Shaping a nanobody against a DUF6916 protein

An isoleucine on a strand near the end of the target chain lies where the starting nanobody's CDR1 and CDR3 loops converge. The target is a DUF6916 domain-containing protein from a Saprospiraceae bacterium, and the sequence may cover just one domain.

Target: MNIATFQELVGQEFKVTFSEEHEYMLTLAKVLEGNPIPELELEPYTLEFIGDVDSPVYSQGSFVVNHEKLGDMTLFLIPRQPDKNGIYYDCIVS

Starting nanobody: QVQLQESGGGLVQAGGSLRLSCAASGNTSNIQLMGWYRQAPGKEREFVASIEGSGGIKYADSVKGRFTISRDNAKNTVYLQMNSLKPEDTAVYYCAVVTWDDEDVRDFQAYWGQGTQVTVSS

Co-folded model of the target and the binder:
């Protein structure tokens, strides 16, 4: 899936299933280009998701993420330090 | 900070099979991708297969249906099962790992193994 697909969805909500009966809406806040790795033919990018400040923080892992236009996908989410605005997860796509 | 050790290469007849392994050691907590690349004599290094943190898998068109990549997260080891080998698969196979930085998830570093020779005789 290319970076442009996610760039078009900035500001939209994604449903993340952290475990059975523990589903939360995360907002795609940013799409960030990473440094290219030409020797591997990779151009990684990072998705920043933000969840409601009242939500629990989940440990790093792979989870099913749903978006109306994209359907179900499995994304690797990395929690970052929360703040007053919410709980942050980074997702690296390579 | 990541050291890679490939194994499993060798000489095999066309139509045969080999299984490559690559064990990662050192700072392995931030691995985004593990993959295989190969270089035949006189050619540029080319992508073979990769598996990323999400479990997403990619293959080069030339190996689809014949090669299978897999990973054992507990051992930080990636495998390449190579079936129906052809003389054209003869190459040095390199393991590669990409890590992210704890301070900046846009900052990625690549590490390479020393390579393992695969020779397919007709």
């Amino acid at each position: 899936m290319n970076i442009a697909t996610f760039q078009e969805l900035v500001g939209q909500e994604f449903k993340v299933t952290f475990s059975e009966e523990h589903e939360y809406m995360l907002t795609l806040a940013k799409v960030l280009e990473g440094n290219p790795i030409p020797e591997l033919e990779l151009e990684p990018y990072t998705l920043e998701f933000i969840g409601d400040v009242d939500s629990p923080v989940y440990s790093q892992g792979s989870f099913v993420v749903n978006h109306e236009k994209l359907g179900d996908m499995t994304l690797f989410l990395i929690p970052r330090q929360p703040d007053k605005n919410g709980i942050y997860y980074d997702c690296i796509v390579s | 900070q990541v050291q890679l050790q490939e194994s499993g290469g060798g000489l095999v007849q066309a139509g045969g099979s080999l299984r490559l392994s690559c064990a990662a050691s050192g700072n392995t907590s931030n691995i985004q991708l593990m993959g295989w690349y190969r270089q035949a004599p006189g050619k540029e290094r080319e992508f073979v297969a990769s598996i990323e943190g999400s479990g997403g898998i990619k293959y080069a068109d030339s190996v689809k249906g014949r090669f299978t990549i897999s990973r054992d997260n507990a051992k930080n080891t990636v495998y390449l099962q190579m079936n129906s080998l052809k003389p054209e698969d003869t190459a040095v196979y390199y393991c590669a790992v990409v890590t992210w930085d704890d301070e900046d998830v846009r900052d990625f570093q690549a590490y390479w193994g020393q390579g393992t020779q695969v020779t397919v005789s007709s």

Every structure and outcome here is a computer prediction, not an experimental measurement. Numbering runs sequentially along each chain, without an antibody scheme. All substitutions are in the binder, and each variant is compared with the baseline, the best design so far.

Variant 1. What does S54N do in CDR2, where the serine rests against target L75? Prediction: Affinity is expected to stay about the same, so the baseline stands. The asparagine contacts target T74 and hydrogen-bonds to its backbone, apparently trading one modest contact for another.

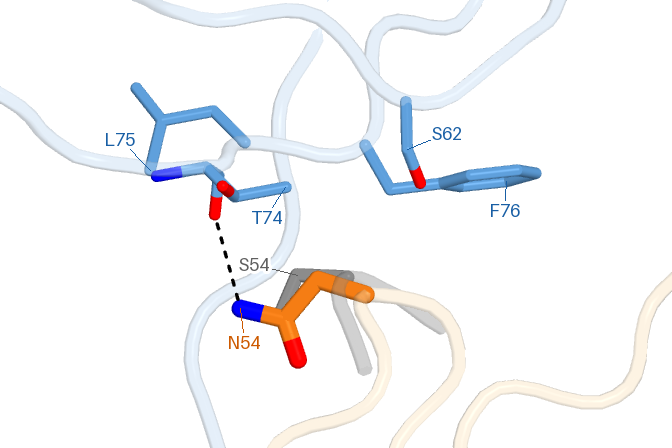
S54N near target T74 and L75, with the old side chain gray, the new one orange and target residues blue. These views use one predicted model apiece and draw its polar contacts as dashes; the description keeps to bonds found in a majority of the models.

Variant 2. F108 in CDR3 lies against target G34, N35, P44 and I92, and its backbone hydrogen-bonds to N35. What follows from F108W? Prediction: It is expected to reduce affinity sharply. Tryptophan keeps target P44 and I92 and reaches I37 and S94, but binder Q32, G53 and S54 all lose contacts. The larger ring probably pushes neighboring loops out of place.

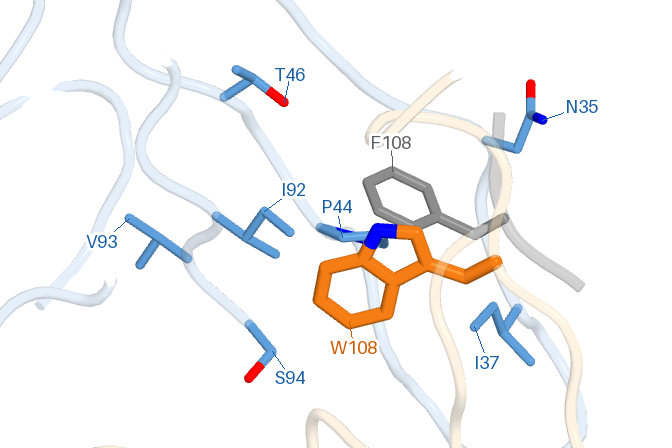
F108W among target N35, I37, P44, I92 and S94.

Variant 3. How does E52H fare, given that this CDR2 glutamate hydrogen-bonds to target S94? Prediction: A large reduction in affinity is expected. Histidine also bonds to that serine, while binder S54 slips off target L75. These small changes do not explain so large a drop.

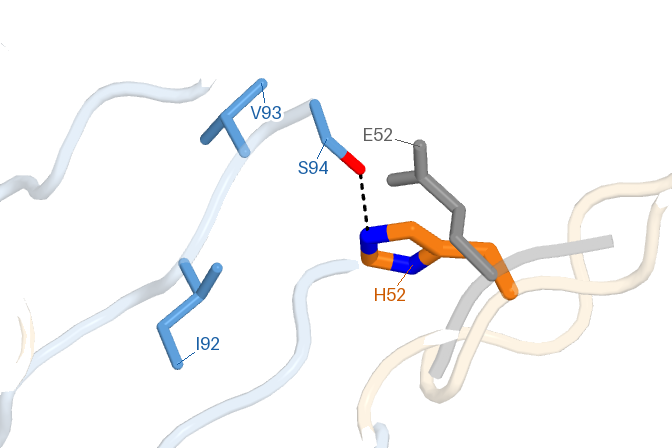
E52H beside target I92, V93 and S94.

Variant 4. What happens with E52L, D107Q and F108Y together? E52 bonds to target S94, D107 grazes target N35, and F108 sits against target G34, N35, P44 and I92. Prediction: The combination is expected to reduce affinity greatly. No reliable binding arrangement emerges, so neither contacts nor blame can be assigned.

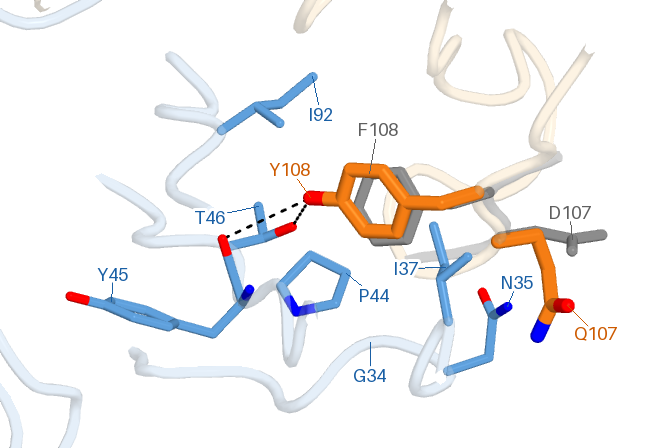
F108Y and D107Q with target N35, P44 and I92.

Variant 5. L33 in CDR1 leans on target L42. What is the effect of L33S? Prediction: This substitution is expected to reduce affinity. Serine hardly reaches the target leucine, and is probably too short and polar to replace a hydrophobic contact.

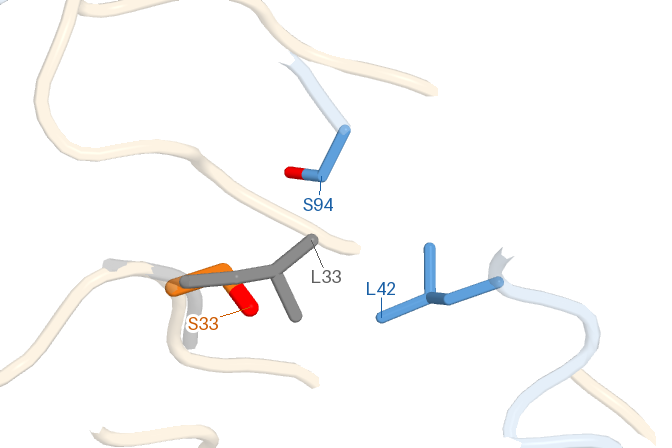
L33S near target L42 and S94.

Variant 6. What does E52Y make of the glutamate's hydrogen bond to target S94? Prediction: Affinity is expected to fall steeply. Tyrosine touches the serine without bonding to it. Since histidine keeps the bond and also fares badly, glutamate's shape or charge may matter as well.

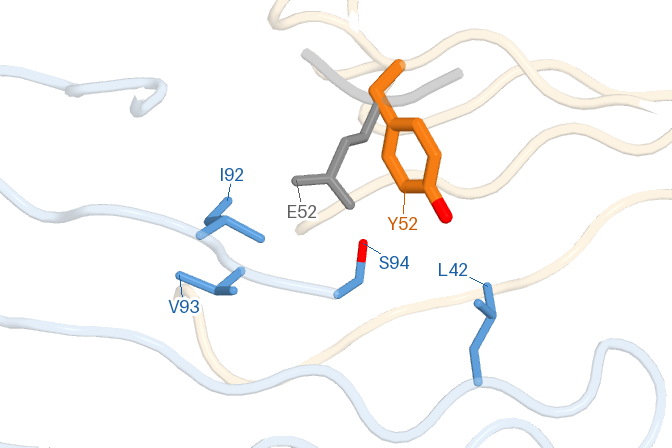
E52Y with target L42, I92 and S94.

Variant 7. Q32 lies on target I92 and hydrogen-bonds to its backbone and to S94. R106 touches target L32 and shares a backbone hydrogen bond with N35. How do Q32F and R106Q perform together? Prediction: The pair is expected to enhance affinity and becomes the baseline. F32 settles on target P44 and I92, and Q106 stays on target L32, although the old hydrogen bonds disappear. Covering nonpolar surface may outweigh those bonds, but neither substitution is tested alone.

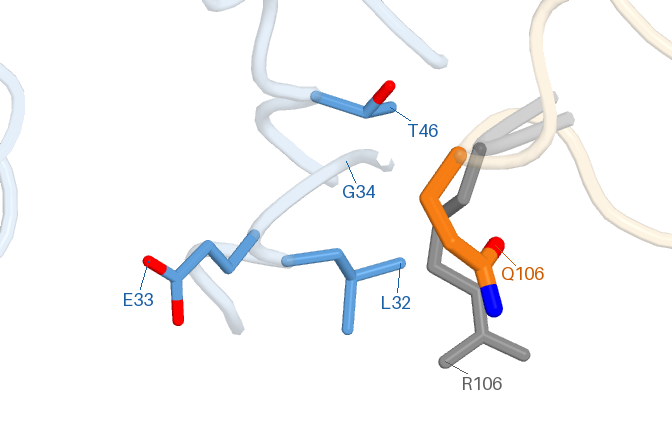
R106Q beside target L32, E33 and G34.

Variant 8. What comes of V98F with F108T? V98 contacts target I37, while F108 covers target G34, N35, P44 and I92. Prediction: Together they are expected to reduce affinity substantially. F98 meets target L40 and L42, but T108 only skims N35 and P44. Binder F32, W100 and V105 also lose contacts. Threonine may leave a hydrophobic gap, though the new ring could share responsibility.

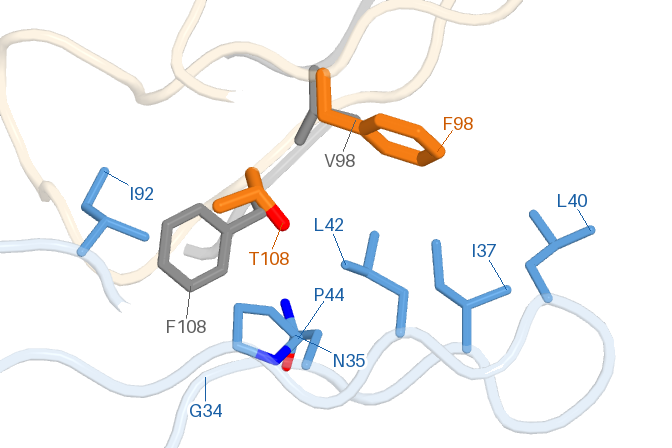
F108T and V98F with target I37, L40, L42 and P44.

Variant 9. With S54 still against target L75, how does S54N behave in the current baseline? Prediction: Again, essentially no change in affinity is expected, and serine stays. Asparagine once more touches target T74 and bonds to its backbone, suggesting the same even exchange.

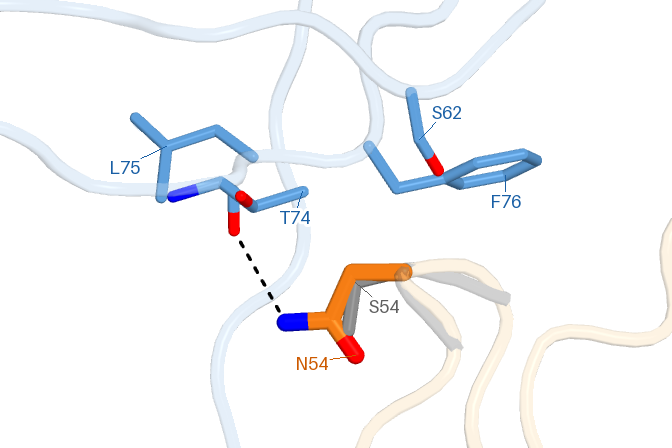
S54N near target S62, T74, L75 and F76.

Variant 10. S54 touches target L75, D102 bonds through its backbone to target R80, and E103 brushes that arginine. What do S54I, D102L and E103K do? Prediction: They are expected to reduce affinity. L102 keeps the bond, but I54 scarcely reaches target G61 and S62, and K103 finds no stable partner. Binder F32, L33 and G53 lose contacts too. Removing acidic groups near an arginine may contribute, as may a shift of CDR2.

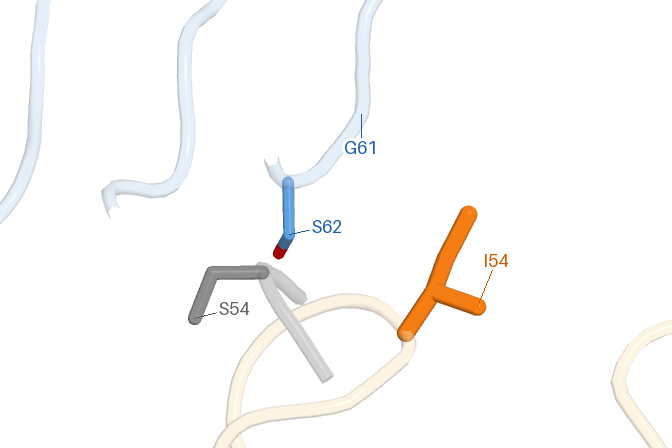
S54I near target G61 and S62, with the old binder superimposed on the new pose.

Variant 11. A96 in CDR3 only just reaches target L40. What does A96L change? Prediction: Reduced affinity is expected. Leucine makes fuller contact with that residue, but binder L33 leaves target L42. The added bulk seems to disturb an existing fit.

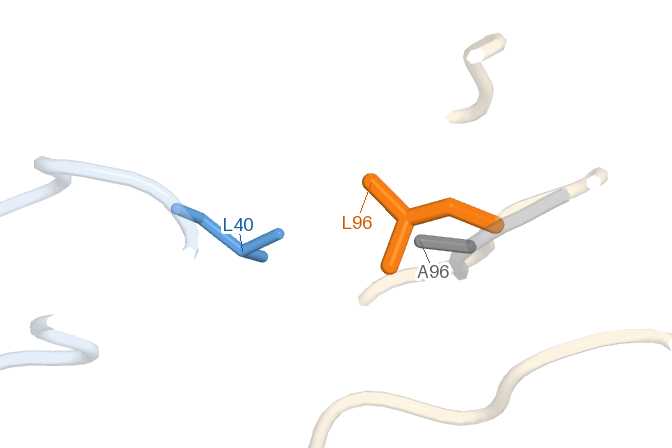
A96L beside target L40.

Variant 12. How do S54V and W100Q fare, when S54 touches target L75 and W100 spans target Q60, F76, I78 and I92? Prediction: The pair is expected to reduce affinity. V54 moves to target F76, and Q100 retains only I92. Binder Q106 gains contact with target E33, while F32, G53 and V105 each lose an interaction. Uncovering the hydrophobic patch beneath tryptophan is a plausible cause, though it is not isolated.

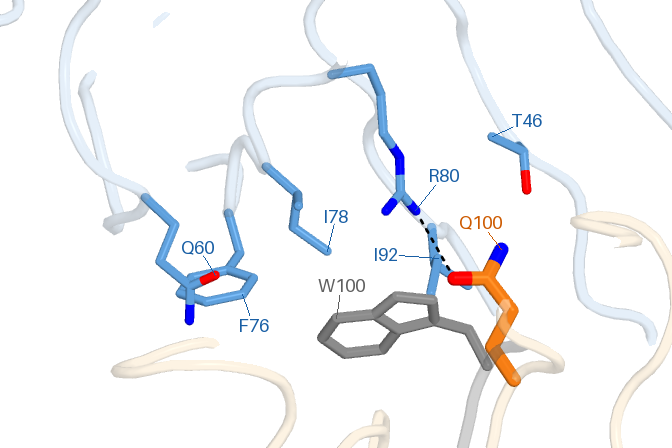
W100Q with target Q60, F76, I78 and I92.

Variant 13. F32 and F108 both contact target P44 and I92, F108 also meets G34 and N35, and A110 touches target L40. What results from F32N, F108M and A110H? Prediction: Affinity is expected to drop markedly. The binder's placement is too uncertain to read contacts. Changing both rings around target I92 may be costly, but the histidine could also be responsible.

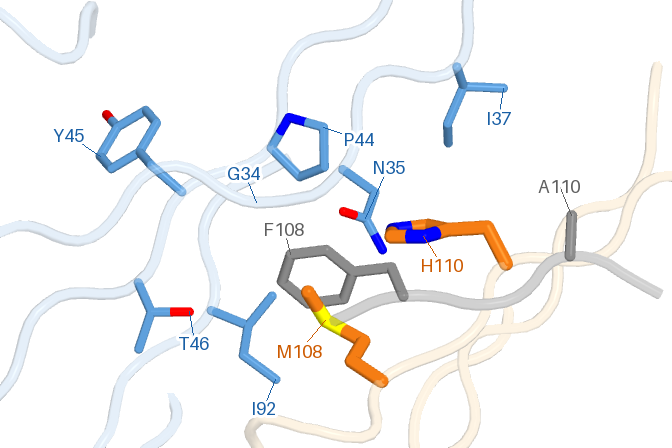
F108M and A110H with target I37, P44 and I92.

Variant 14. What about F32M with E103M, replacing the ring on target P44 and I92 and the glutamate that skims target R80? Prediction: These substitutions are expected to reduce affinity. M32 keeps both partners, and M103 has no lasting contact. A flexible chain may fit less snugly than a ring, or the lost charge may matter; the contacts cannot decide.

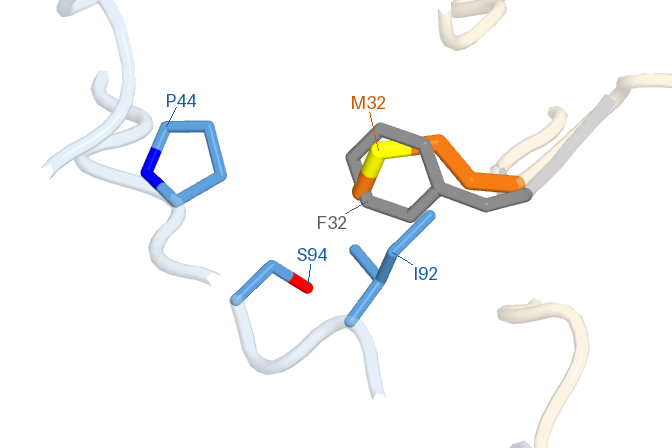
F32M beside target P44, I92 and S94.

Variant 15. F32 rests on target P44 and I92, and K58 now only brushes target S94. What do F32L and K58R bring? Prediction: A reduction in affinity is expected. L32 holds only target I92, R58 has no consistent partner, and binder G53 loses its bond to target S62. Leucine may cover too little surface here, although the arginine's share is unknown.

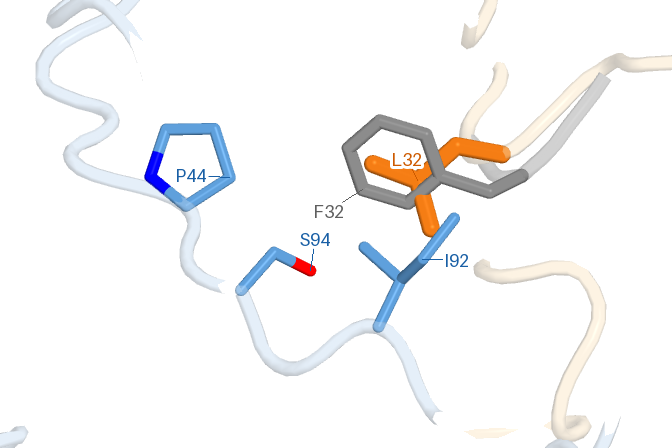
F32L beside target P44, I92 and S94.

Variant 16. How does F108L affect the position that contacts target G34, N35, P44 and I92? Prediction: It is expected to enhance affinity, and the baseline adopts it. Leucine leaves target G34 and N35 and nestles among I37, P44 and I92. Binder Q106 gains a hydrogen bond to the backbone of target E33, while F32, V98 and V105 each give up an interaction. A compact, branched hydrophobic side chain probably suits this space better than a ring.

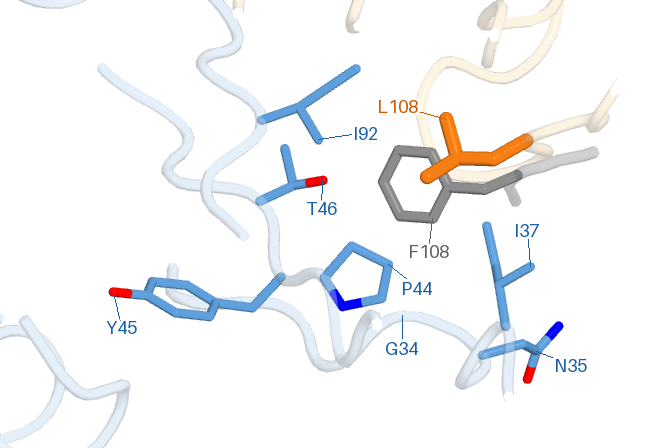
F108L among target N35, I37, P44 and I92.

Variant 17. The backbone of S29 bonds to target Q60, and S54 touches target L75. What happens with S29R and S54R? Prediction: The pair is expected to reduce affinity strongly. R29 preserves the bond, but R54 merely grazes target S62, and binder G53 no longer bonds to that serine. A long, charged side chain may be unwelcome at 54, though either arginine could contribute.

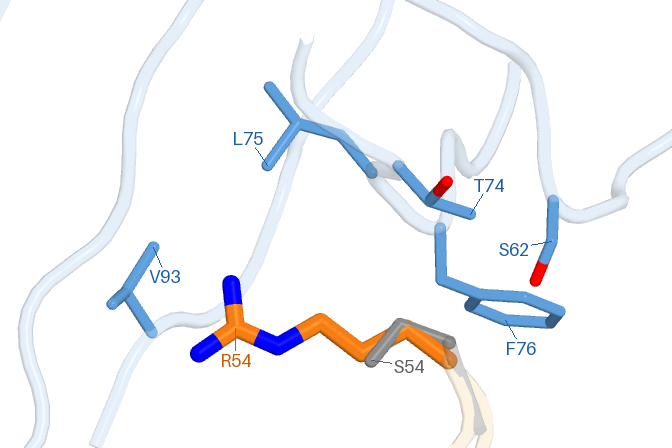
S54R near target S62, L75 and F76.

Variant 18. In CDR2, G53 bonds through its backbone to target S62, S54 touches target L75, and G56 has no regular partner. What do G53I, S54N and G56F do together? Prediction: They are expected to enhance affinity and are carried forward. I53 meets target F76, and F56 covers target M1, L75 and V93. N54 touches target L75 and hydrogen-bonds to the backbones of F76 and I92. Binder F32 gains target V93, while S29 and W100 release target Q60. S54N alone was neutral in earlier baselines, so the new hydrophobic neighbors may both add contact and reposition the asparagine. Their separate contributions are unknown.

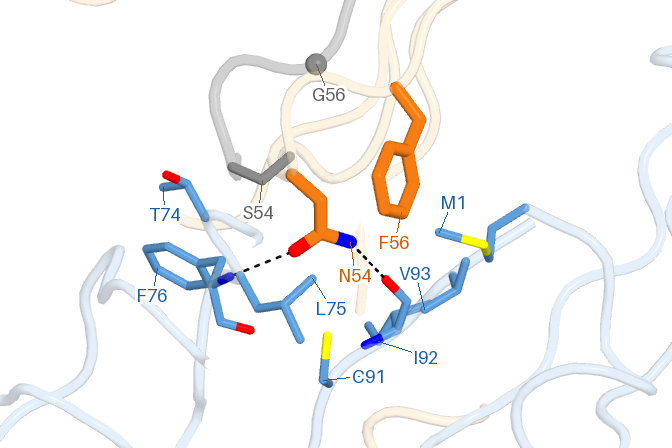
S54N and G56F with target M1, L75, F76, I92 and V93.

Variant 18 is the best design overall, carrying Q32F, G53I, S54N, G56F, R106Q and F108L. Its interface is modelled with confidence, and its predicted affinity is far above that of the start.

Final nanobody: QVQLQESGGGLVQAGGSLRLSCAASGNTSNIFLMGWYRQAPGKEREFVASIEINGFIKYADSVKGRFTISRDNAKNTVYLQMNSLKPEDTAVYYCAVVTWDDEDVQDLQAYWGQGTQVTVSS

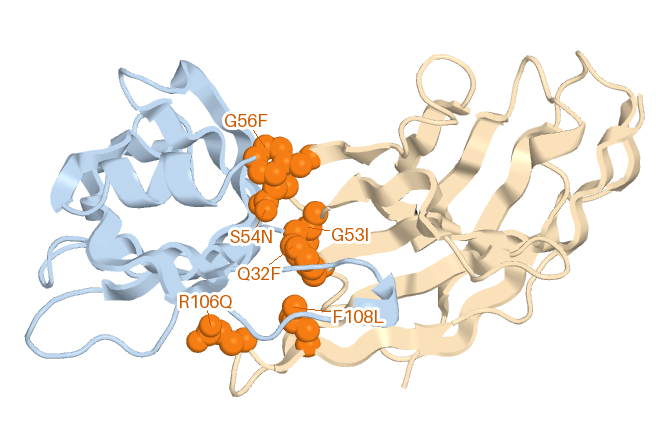
The final complex, with the target pale blue, the binder pale orange and side chains that differ from the start as orange spheres.

What does this target want from a binder? The predictions favor hydrophobic cover around target I92: phenylalanine at binder position 32, tryptophan at 100, valine at 105 and leucine at 108. The tryptophan also covers target F76 and I78, and the leucine reaches target I37 and P44. Binder I53 and F56 extend this cover over target F76, M1, L75 and V93. Support for the choices at 32, 53, 56 and 100 comes only from combined substitutions, and 105 is never varied.

At the edge, binder L33 supplies a favored hydrophobic contact with target L42, while the unchanged framework residues Y37 and W112 hold target L40. Polar side chains belong where they find partners: binder E52 and K58 at target S94, N54 at the backbones of target F76 and I92, and Q106 at the backbone of target E33.

The predictions argue against histidine or tyrosine at binder position 52, tryptophan at 108, serine at 33 and leucine at 96. More tentatively, they disfavor giving up the rings at 32 and 100, or placing arginine at 54. Added bulk tends to be favored when it reaches uncovered hydrophobic surface, and disfavored when it unsettles side chains that already fit.